# Designing a minibinder for a bacterial succinyltransferase

The target is the dihydrolipoyllysine-residue succinyltransferase component of a bacterial 2-oxoglutarate dehydrogenase complex, possibly just one domain of it. The site spans strands and loops that mix hydrophobic side chains with lysines and glutamates.

Target sequence: MKKMIKMPKLSANMEMGVLVAWNKQPGETIEKGEVIFEVETDKVVIEIESMVNGTLEEVFFEEGDEVGINEVVAVLECGEQDGENG

Starting binder, 92 residues: SYKEVLLKNFPGVSEKDIDEIAEFLVDVAKKYGLYKPYDPSDVELSIQEEIFNETMKRVKKKGFSEEQLKEIKDIIFIMFYFLVARGLDPNQ

In silico complex, binder last:
Amino acid sequence: MKKMIKMPKLSANMEMGVLVAWNKQPGETIEKGEVIFEVETDKVVIEIESMVNGTLEEVFFEEGDEVGINEVVAVLECGEQDGENG
Amino acid sequence: SYKEVLLKNFPGVSEKDIDEIAEFLVDVAKKYGLYKPYDPSDVELSIQEEIFNETMKRVKKKGFSEEQLKEIKDIIFIMFYFLVARGLDPNQ
């Protein structure tokens, strides 16, 4: 199952944010709550965390890019699993 | 925590102020059925704006300065991400 991560609105007058850092790279496993990327608005830098467990499958922007609200920034591959094999 | 992010970036408001604003936001969001975790991309911007406006009505009754209100507007959007979209406990 694929989950699209879109640029959230993080400031009252925000029309776009700057992607300032990737904390994960395509191919990496991501656990719920881990930071995926960081966004700079005109006021603040916010760490965007994953809402799901999964793998970062694809990214659409590079560090320094301006990204509009609701543009797809990344795709996570996540699936339903009955448990973890340790 | 979300509070540490807000305190670091918005020095004009105290932790007590943040707690009060978070309570208002959570209460308003519950009217819209948005009190459980969900992806921010699944919420229409118009609904987020309605929640913001209702929250600001409550905030404006608390006697914040105009300088504080400028910060609080942005604080509410960040709080929406943490408390409404991600469903974090406002006391953490």

All structures and effects on binding here are computer predictions, not measurements. Mutations are always in the binder. Each mutant is built on and compared with the working design, the best so far, which changes only when a mutant improves on it.

## The helices facing the target's loops

Problem: Binder Asn9 touches target Val44, while binder Asp74 hydrogen-bonds to target Ser11 and Ala12 and pairs with target Lys43. Does Asn9Asp/Asp74Pro reduce predicted affinity?

Solution: Yes, greatly. No reliable binding pose emerges. Proline probably distorts helix 4 besides removing the aspartate's polar bonds, though neither mutation is tested alone.

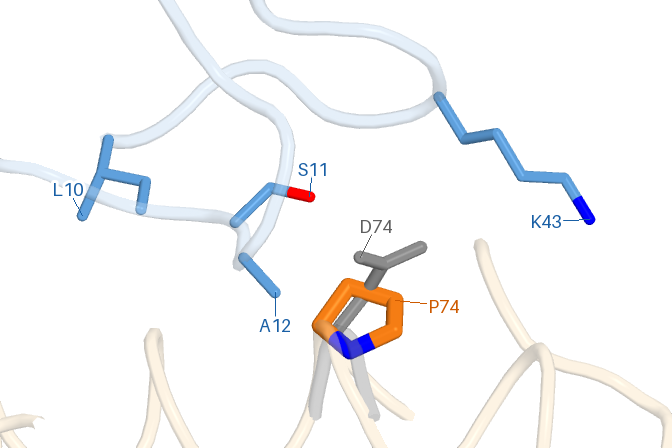
Asp74Pro near target Ser11, Ala12 and Lys43, with the old side chain gray, the new one orange and target residues blue. Here and below, any dashes link polar atoms that lie close in one sampled model; the description keeps to bonds found in a majority of the models.

Problem: Binder Asn9 rests on target Val44, and binder Gln48 grazes target Lys9. Does Asn9His/Gln48Lys make a better or a worse binder?

Solution: A worse one, by prediction. His9 keeps its partner, Lys48 finds none, and despite gains elsewhere, binder Leu45 leaves target Lys9 and Ile69. Repulsion between the lysines may contribute, but either mutation could be responsible.

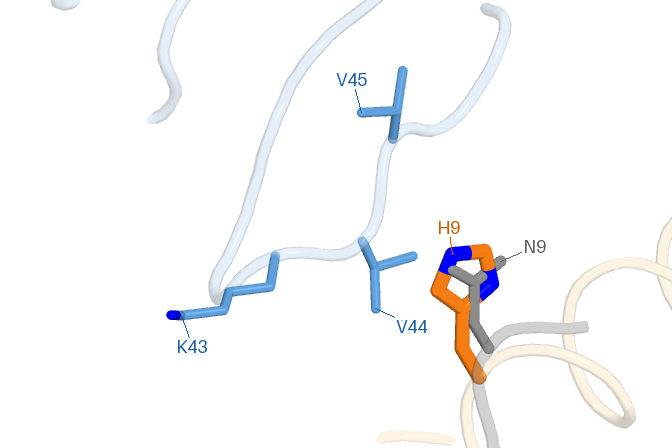
Asn9His near target Lys43, Val44 and Val45.

Problem: Binder Phe77, on helix 4, lies along the target loop from Lys9 to Ala12. Does Phe77Trp disrupt association?

Solution: No, predicted association is essentially unaffected. Tryptophan covers the same residues, suggesting that this loop accommodates either aromatic ring.

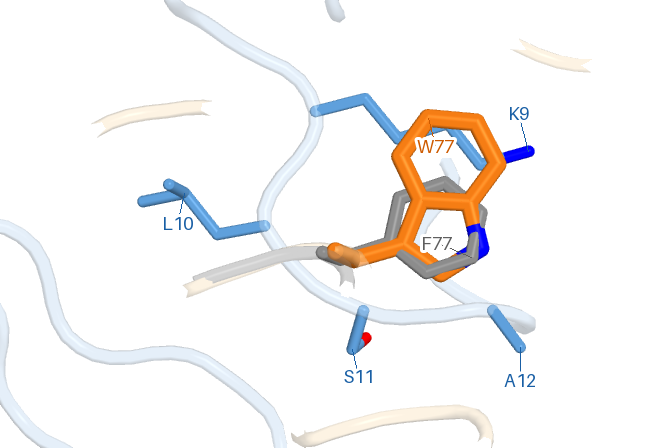
Phe77Trp beside target Lys9 through Ala12.

Problem: Binder Leu45, on helix 3, sits against target Lys9 and Ile69. Does the Leu45Phe mutant still hold on as well?

Solution: No, it is predicted to hold less well. Phenylalanine keeps those partners, but binder Asp74 loses its hydrogen bond to target Ser11, and binder Ile78 leaves target Val44. The ring may nudge the binder out of place.

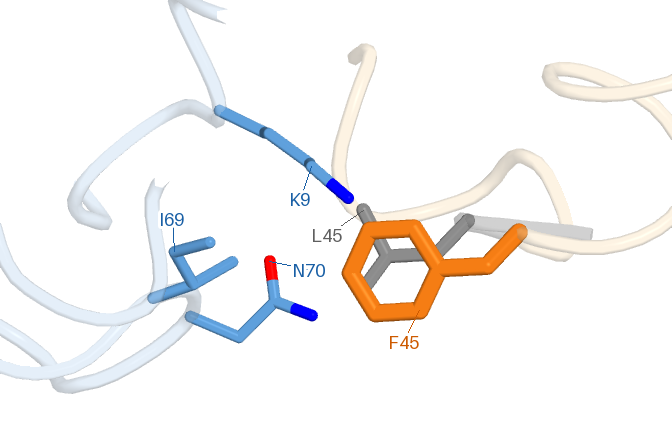
Leu45Phe near target Lys9, Ile69 and Asn70.

Problem: Binder Gln48, also on helix 3, only brushes target Lys9. Does Gln48Asp reduce predicted affinity?

Solution: No, it stays about level. Asp48 makes no lasting contact, and the binder shifts: its Leu45 moves onto target Pro8, and its Ser46 hydrogen-bonds to the target's Lys9 backbone. Gains and losses apparently cancel.

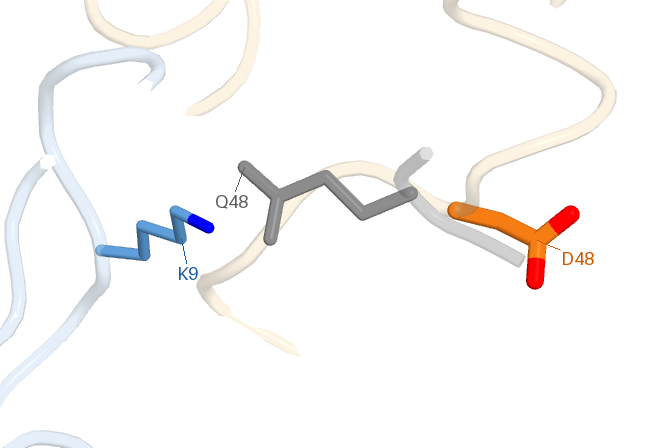
Gln48Asp near target Lys9.

Problem: Given binder Gln48's marginal contact with target Lys9, would you expect Gln48Tyr to make a better or a worse binder?

Solution: Neither; predicted binding stays comparable. Tyrosine also just skims that lysine, so this position probably contributes little.

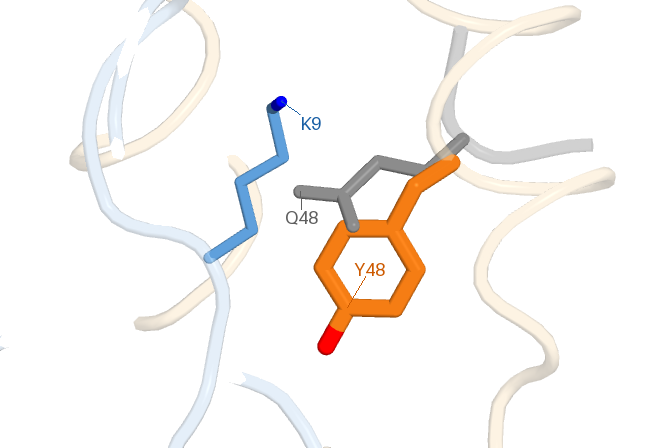
Gln48Tyr near target Lys9.

## Helix 4 and the binder's loop

Problem: Binder Ile78, on helix 4, meets target Val44. Does Ile78Phe disrupt association?

Solution: Yes, modelled association weakens. The ring additionally reaches target Ile46, but binder Asp74 loses its hydrogen bond to target Ser11, and binder Arg86 stops packing against target Glu49. Shape may matter more here than added hydrophobic surface.

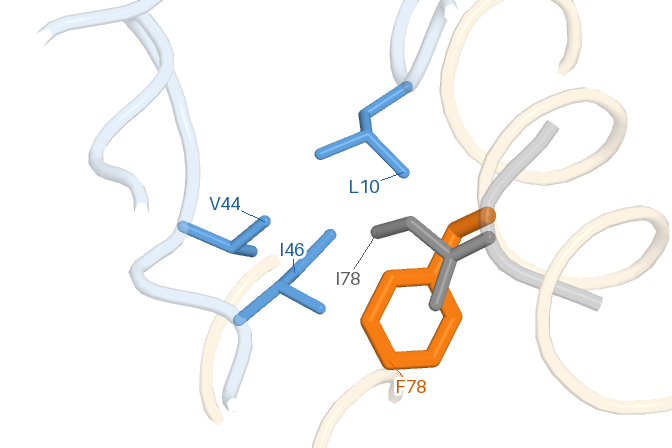
Ile78Phe near target Leu10, Val44 and Ile46.

Problem: Binder Lys73, on helix 4, scarcely reaches target Ala12. Does the Lys73Glu mutant hold on as well as before?

Solution: Yes, about as well in the prediction. Glutamate makes the same faint contact, suggesting that charge matters little here.

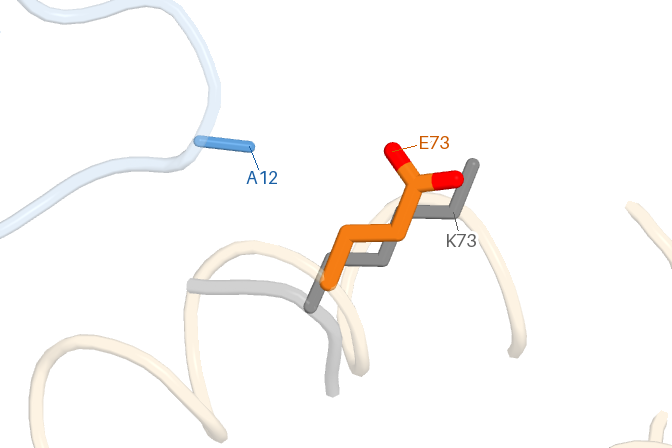
Lys73Glu near target Ala12.

Problem: Binder Ser41, in a loop, touches target Lys6, and binder Phe77 covers target Lys9 through Ala12. Does Ser41Thr/Phe77Tyr reduce predicted affinity?

Solution: No, predicted affinity rises, and both mutations enter the working design. Tyr77 keeps the ring's contacts, while Thr41 adds a backbone hydrogen bond to target Lys6 and packing against target Pro8. Binder Asp42 gains a salt bridge to target Lys6, and binder Asp39 reaches target Met51, though helix 4 loses some contacts. A better seated loop may explain the gain, but neither mutation can be credited alone.

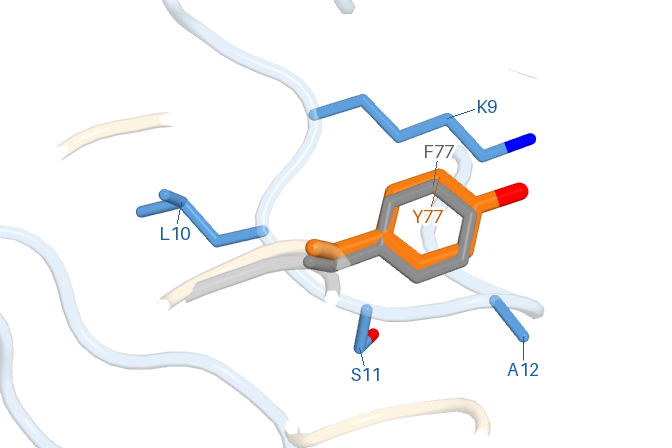
Phe77Tyr beside target Lys9 through Ala12.

Problem: Binder Tyr35, a loop residue, has no stable contact with the target. Does Tyr35Gly make the binder better or worse?

Solution: Better, by prediction, so the working design takes it. Glycine has no target partner either, and binder Glu49 loses a salt bridge to target Lys9. The contacts do not explain the improvement.

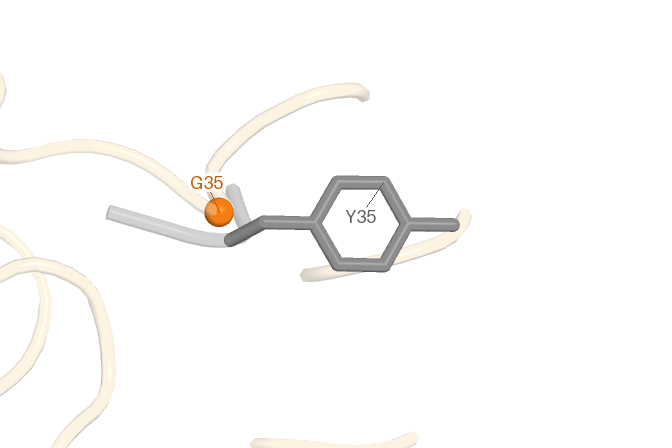
Tyr35Gly, with no target residue close enough to draw.

Problem: Binder Phe82, on helix 4, leans on target Ile46. Does Phe82Met disrupt association?

Solution: Yes, predicted association suffers. Methionine makes no lasting contact; its flexible chain probably covers this hydrophobic strand less well than a rigid ring.

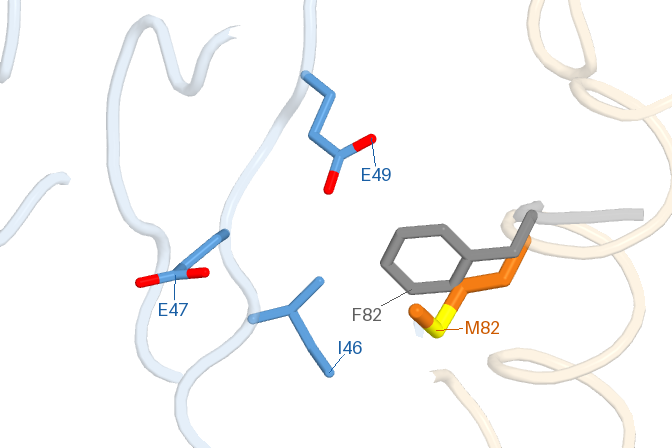
Phe82Met near target Ile46, Glu47 and Glu49.

Problem: Binder Ile78 now rests on target Ile46. Does the Ile78Leu mutant keep as good a hold?

Solution: No, its computed hold is weaker. Leucine touches target Leu10 and Val44 as well as Ile46, so, as with phenylalanine, wider contact does not help. Isoleucine's branching near the backbone may fit better.

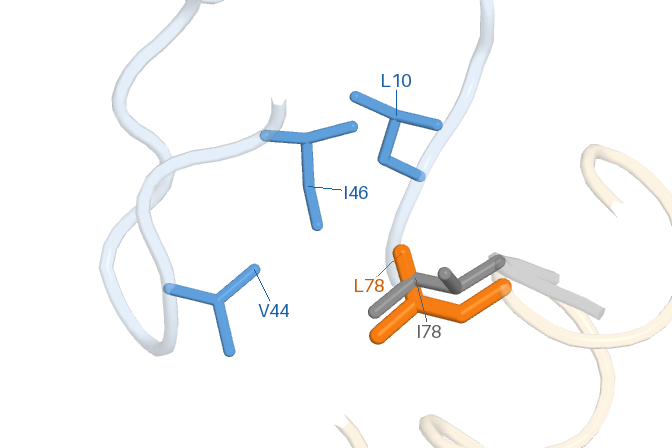
Ile78Leu near target Leu10, Val44 and Ile46.

Problem: Binder Lys73 still only grazes target Ala12. Does Lys73Tyr reduce predicted affinity?

Solution: Yes, it does. Tyrosine settles against that alanine, so the contacts offer no clear cause. Since glutamate is tolerated, aromatic bulk may be the difficulty.

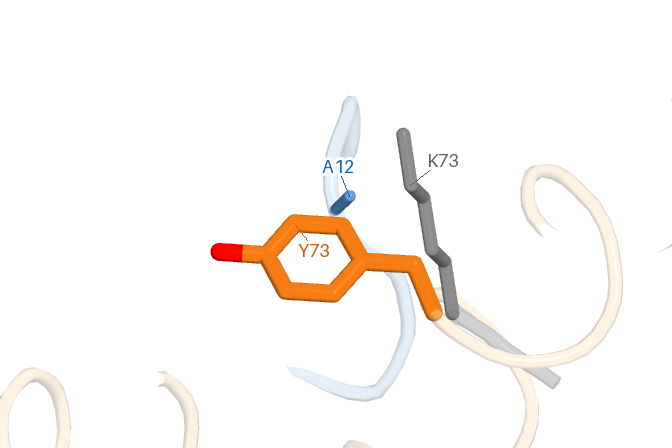
Lys73Tyr near target Ala12.

## Contacts along and beside the target's strands

Problem: Binder Arg86, on helix 4, forms a salt bridge with target Glu49. Could you assess whether Arg86Ala makes a better or a worse binder?

Solution: Neither; modelled binding is comparable. Alanine loses touch with the target, suggesting that the bridge adds little, as is common where water competes for charged groups.

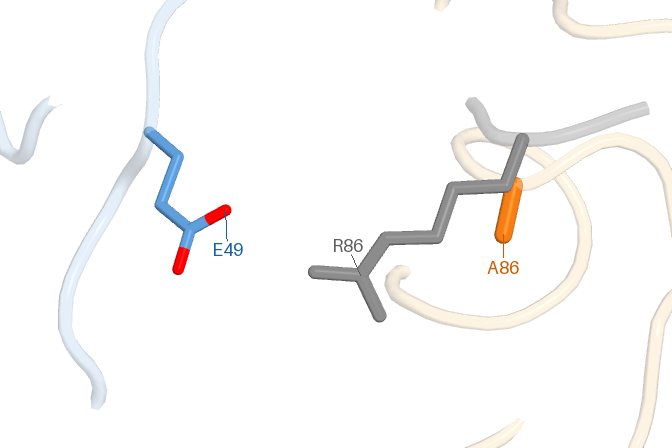
Arg86Ala near target Glu49.

Problem: Binder Thr41 touches target Lys6 and Pro8, and its backbone hydrogen-bonds to that lysine. Does Thr41Ile disrupt association?

Solution: Yes, severely, in the prediction. The packing survives, but the hydrogen bond disappears, as does binder Asp42's salt bridge to target Lys6. A small hydroxyl-bearing side chain may help position the loop for these bonds.

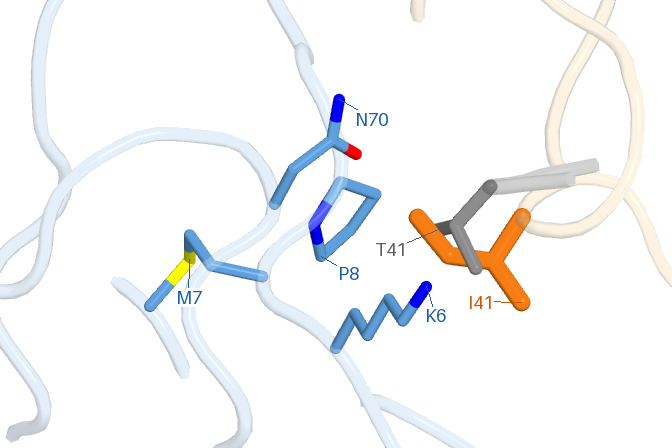
Thr41Ile near target Lys6, Met7, Pro8 and Asn70.

Problem: Binder Ala85, on helix 4, touches target Met51. Does the Ala85Gln mutant still hold on as well?

Solution: Yes, and it is predicted to hold even better, becoming the working design. Glutamine has the same partner. Its longer chain may fit the methionine more snugly, though no new contact confirms this.

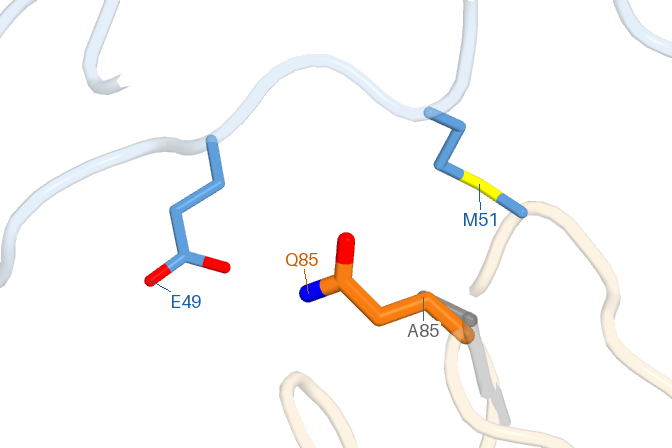
Ala85Gln near target Glu49 and Met51.

Problem: Binder Tyr81, on helix 4, nestles among target Pro8, Leu10 and Ile48. Does Tyr81Ile reduce predicted affinity?

Solution: Yes, sharply. Isoleucine retains only target Pro8 and is probably too short to span this hydrophobic patch.

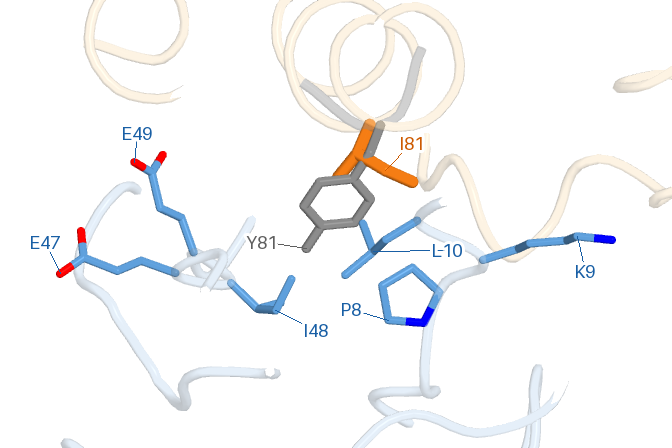
Tyr81Ile near target Pro8, Leu10 and Ile48.

Problem: Asp39, in the binder's loop, pairs with target Lys3 and touches target Met51. Does Asp39Met give a better or a worse binder?

Solution: A worse one, as computed. Methionine still meets target Met51 but cannot form the salt bridge, and binder Thr41 and Asp42 lose their polar bonds to target Lys6. The negative charge likely helps anchor the loop.

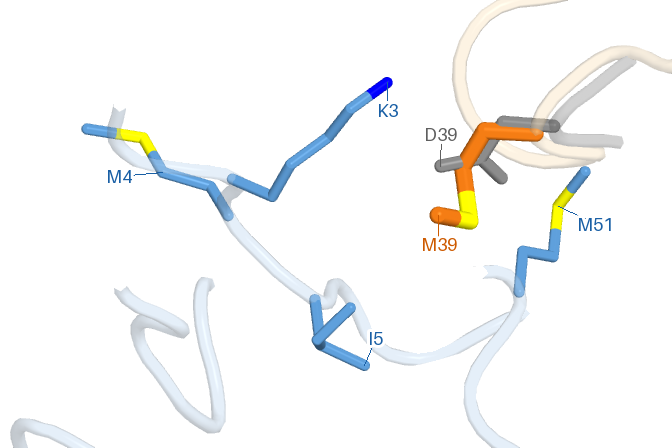
Asp39Met near target Lys3 and Met51.

Problem: Binder Gln85 lies against target Met51. Does Gln85Trp disrupt association?

Solution: Yes, predicted association is far weaker. Tryptophan still touches the methionine, so the contacts leave this unexplained. Its rigid ring may be too bulky where alanine and glutamine fit.

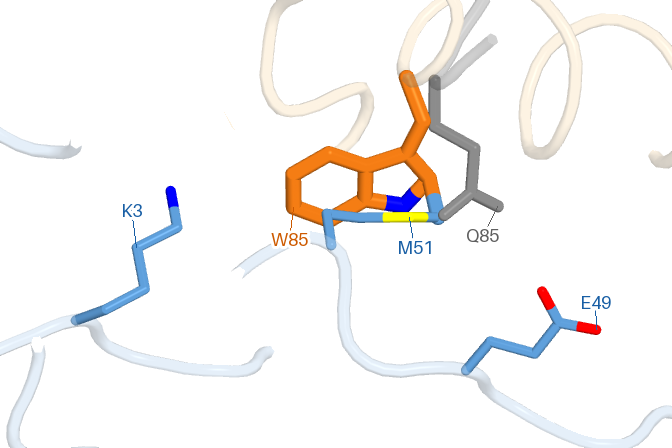
Gln85Trp near target Lys3, Glu49 and Met51.

## The whole interface

The best design carries Tyr35Gly/Ser41Thr/Phe77Tyr/Ala85Gln. It has a confidently modelled interface and is predicted to bind far better than the starting binder.

Final sequence: SYKEVLLKNFPGVSEKDIDEIAEFLVDVAKKYGLGKPYDPTDVELSIQEEIFNETMKRVKKKGFSEEQLKEIKDIIYIMFYFLVQRGLDPNQ

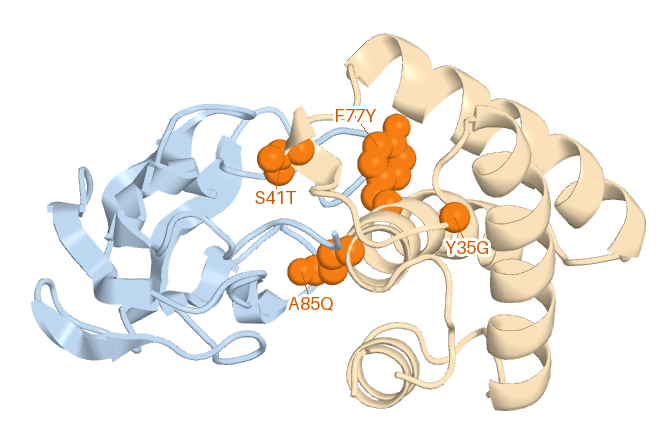
The final complex, with the target pale blue, the binder pale orange and side chains that differ from the start as orange spheres.

The predictions favor a hydrophobic face on the binder's helix 4. Binder Tyr81 spans target Pro8, Leu10 and Ile48, binder Ile78 and Phe82 cover target Ile46, and an aromatic ring at binder position 77 follows target Lys9 through Ala12. Alongside them, binder Leu45 meets target Lys9 and Ile69, and binder Asp74 pairs with target Lys43.

They also favor a polar, acidic binder loop, with Asp39, Thr41 and Asp42 engaging the target's Lys3 and Lys6. Glycine at binder position 35 and glutamine at 85 help for less evident reasons, while positions 48 and 86 tolerate the single mutations tried.

In the binder, the predictions argue against aromatic bulk at 45, 73, 78 and 85, hydrophobic replacements at 39 and 41, leucine at 78, losing the rings at 81 and 82, and probably proline within helix 4. Touching more of this target does not by itself improve predicted binding.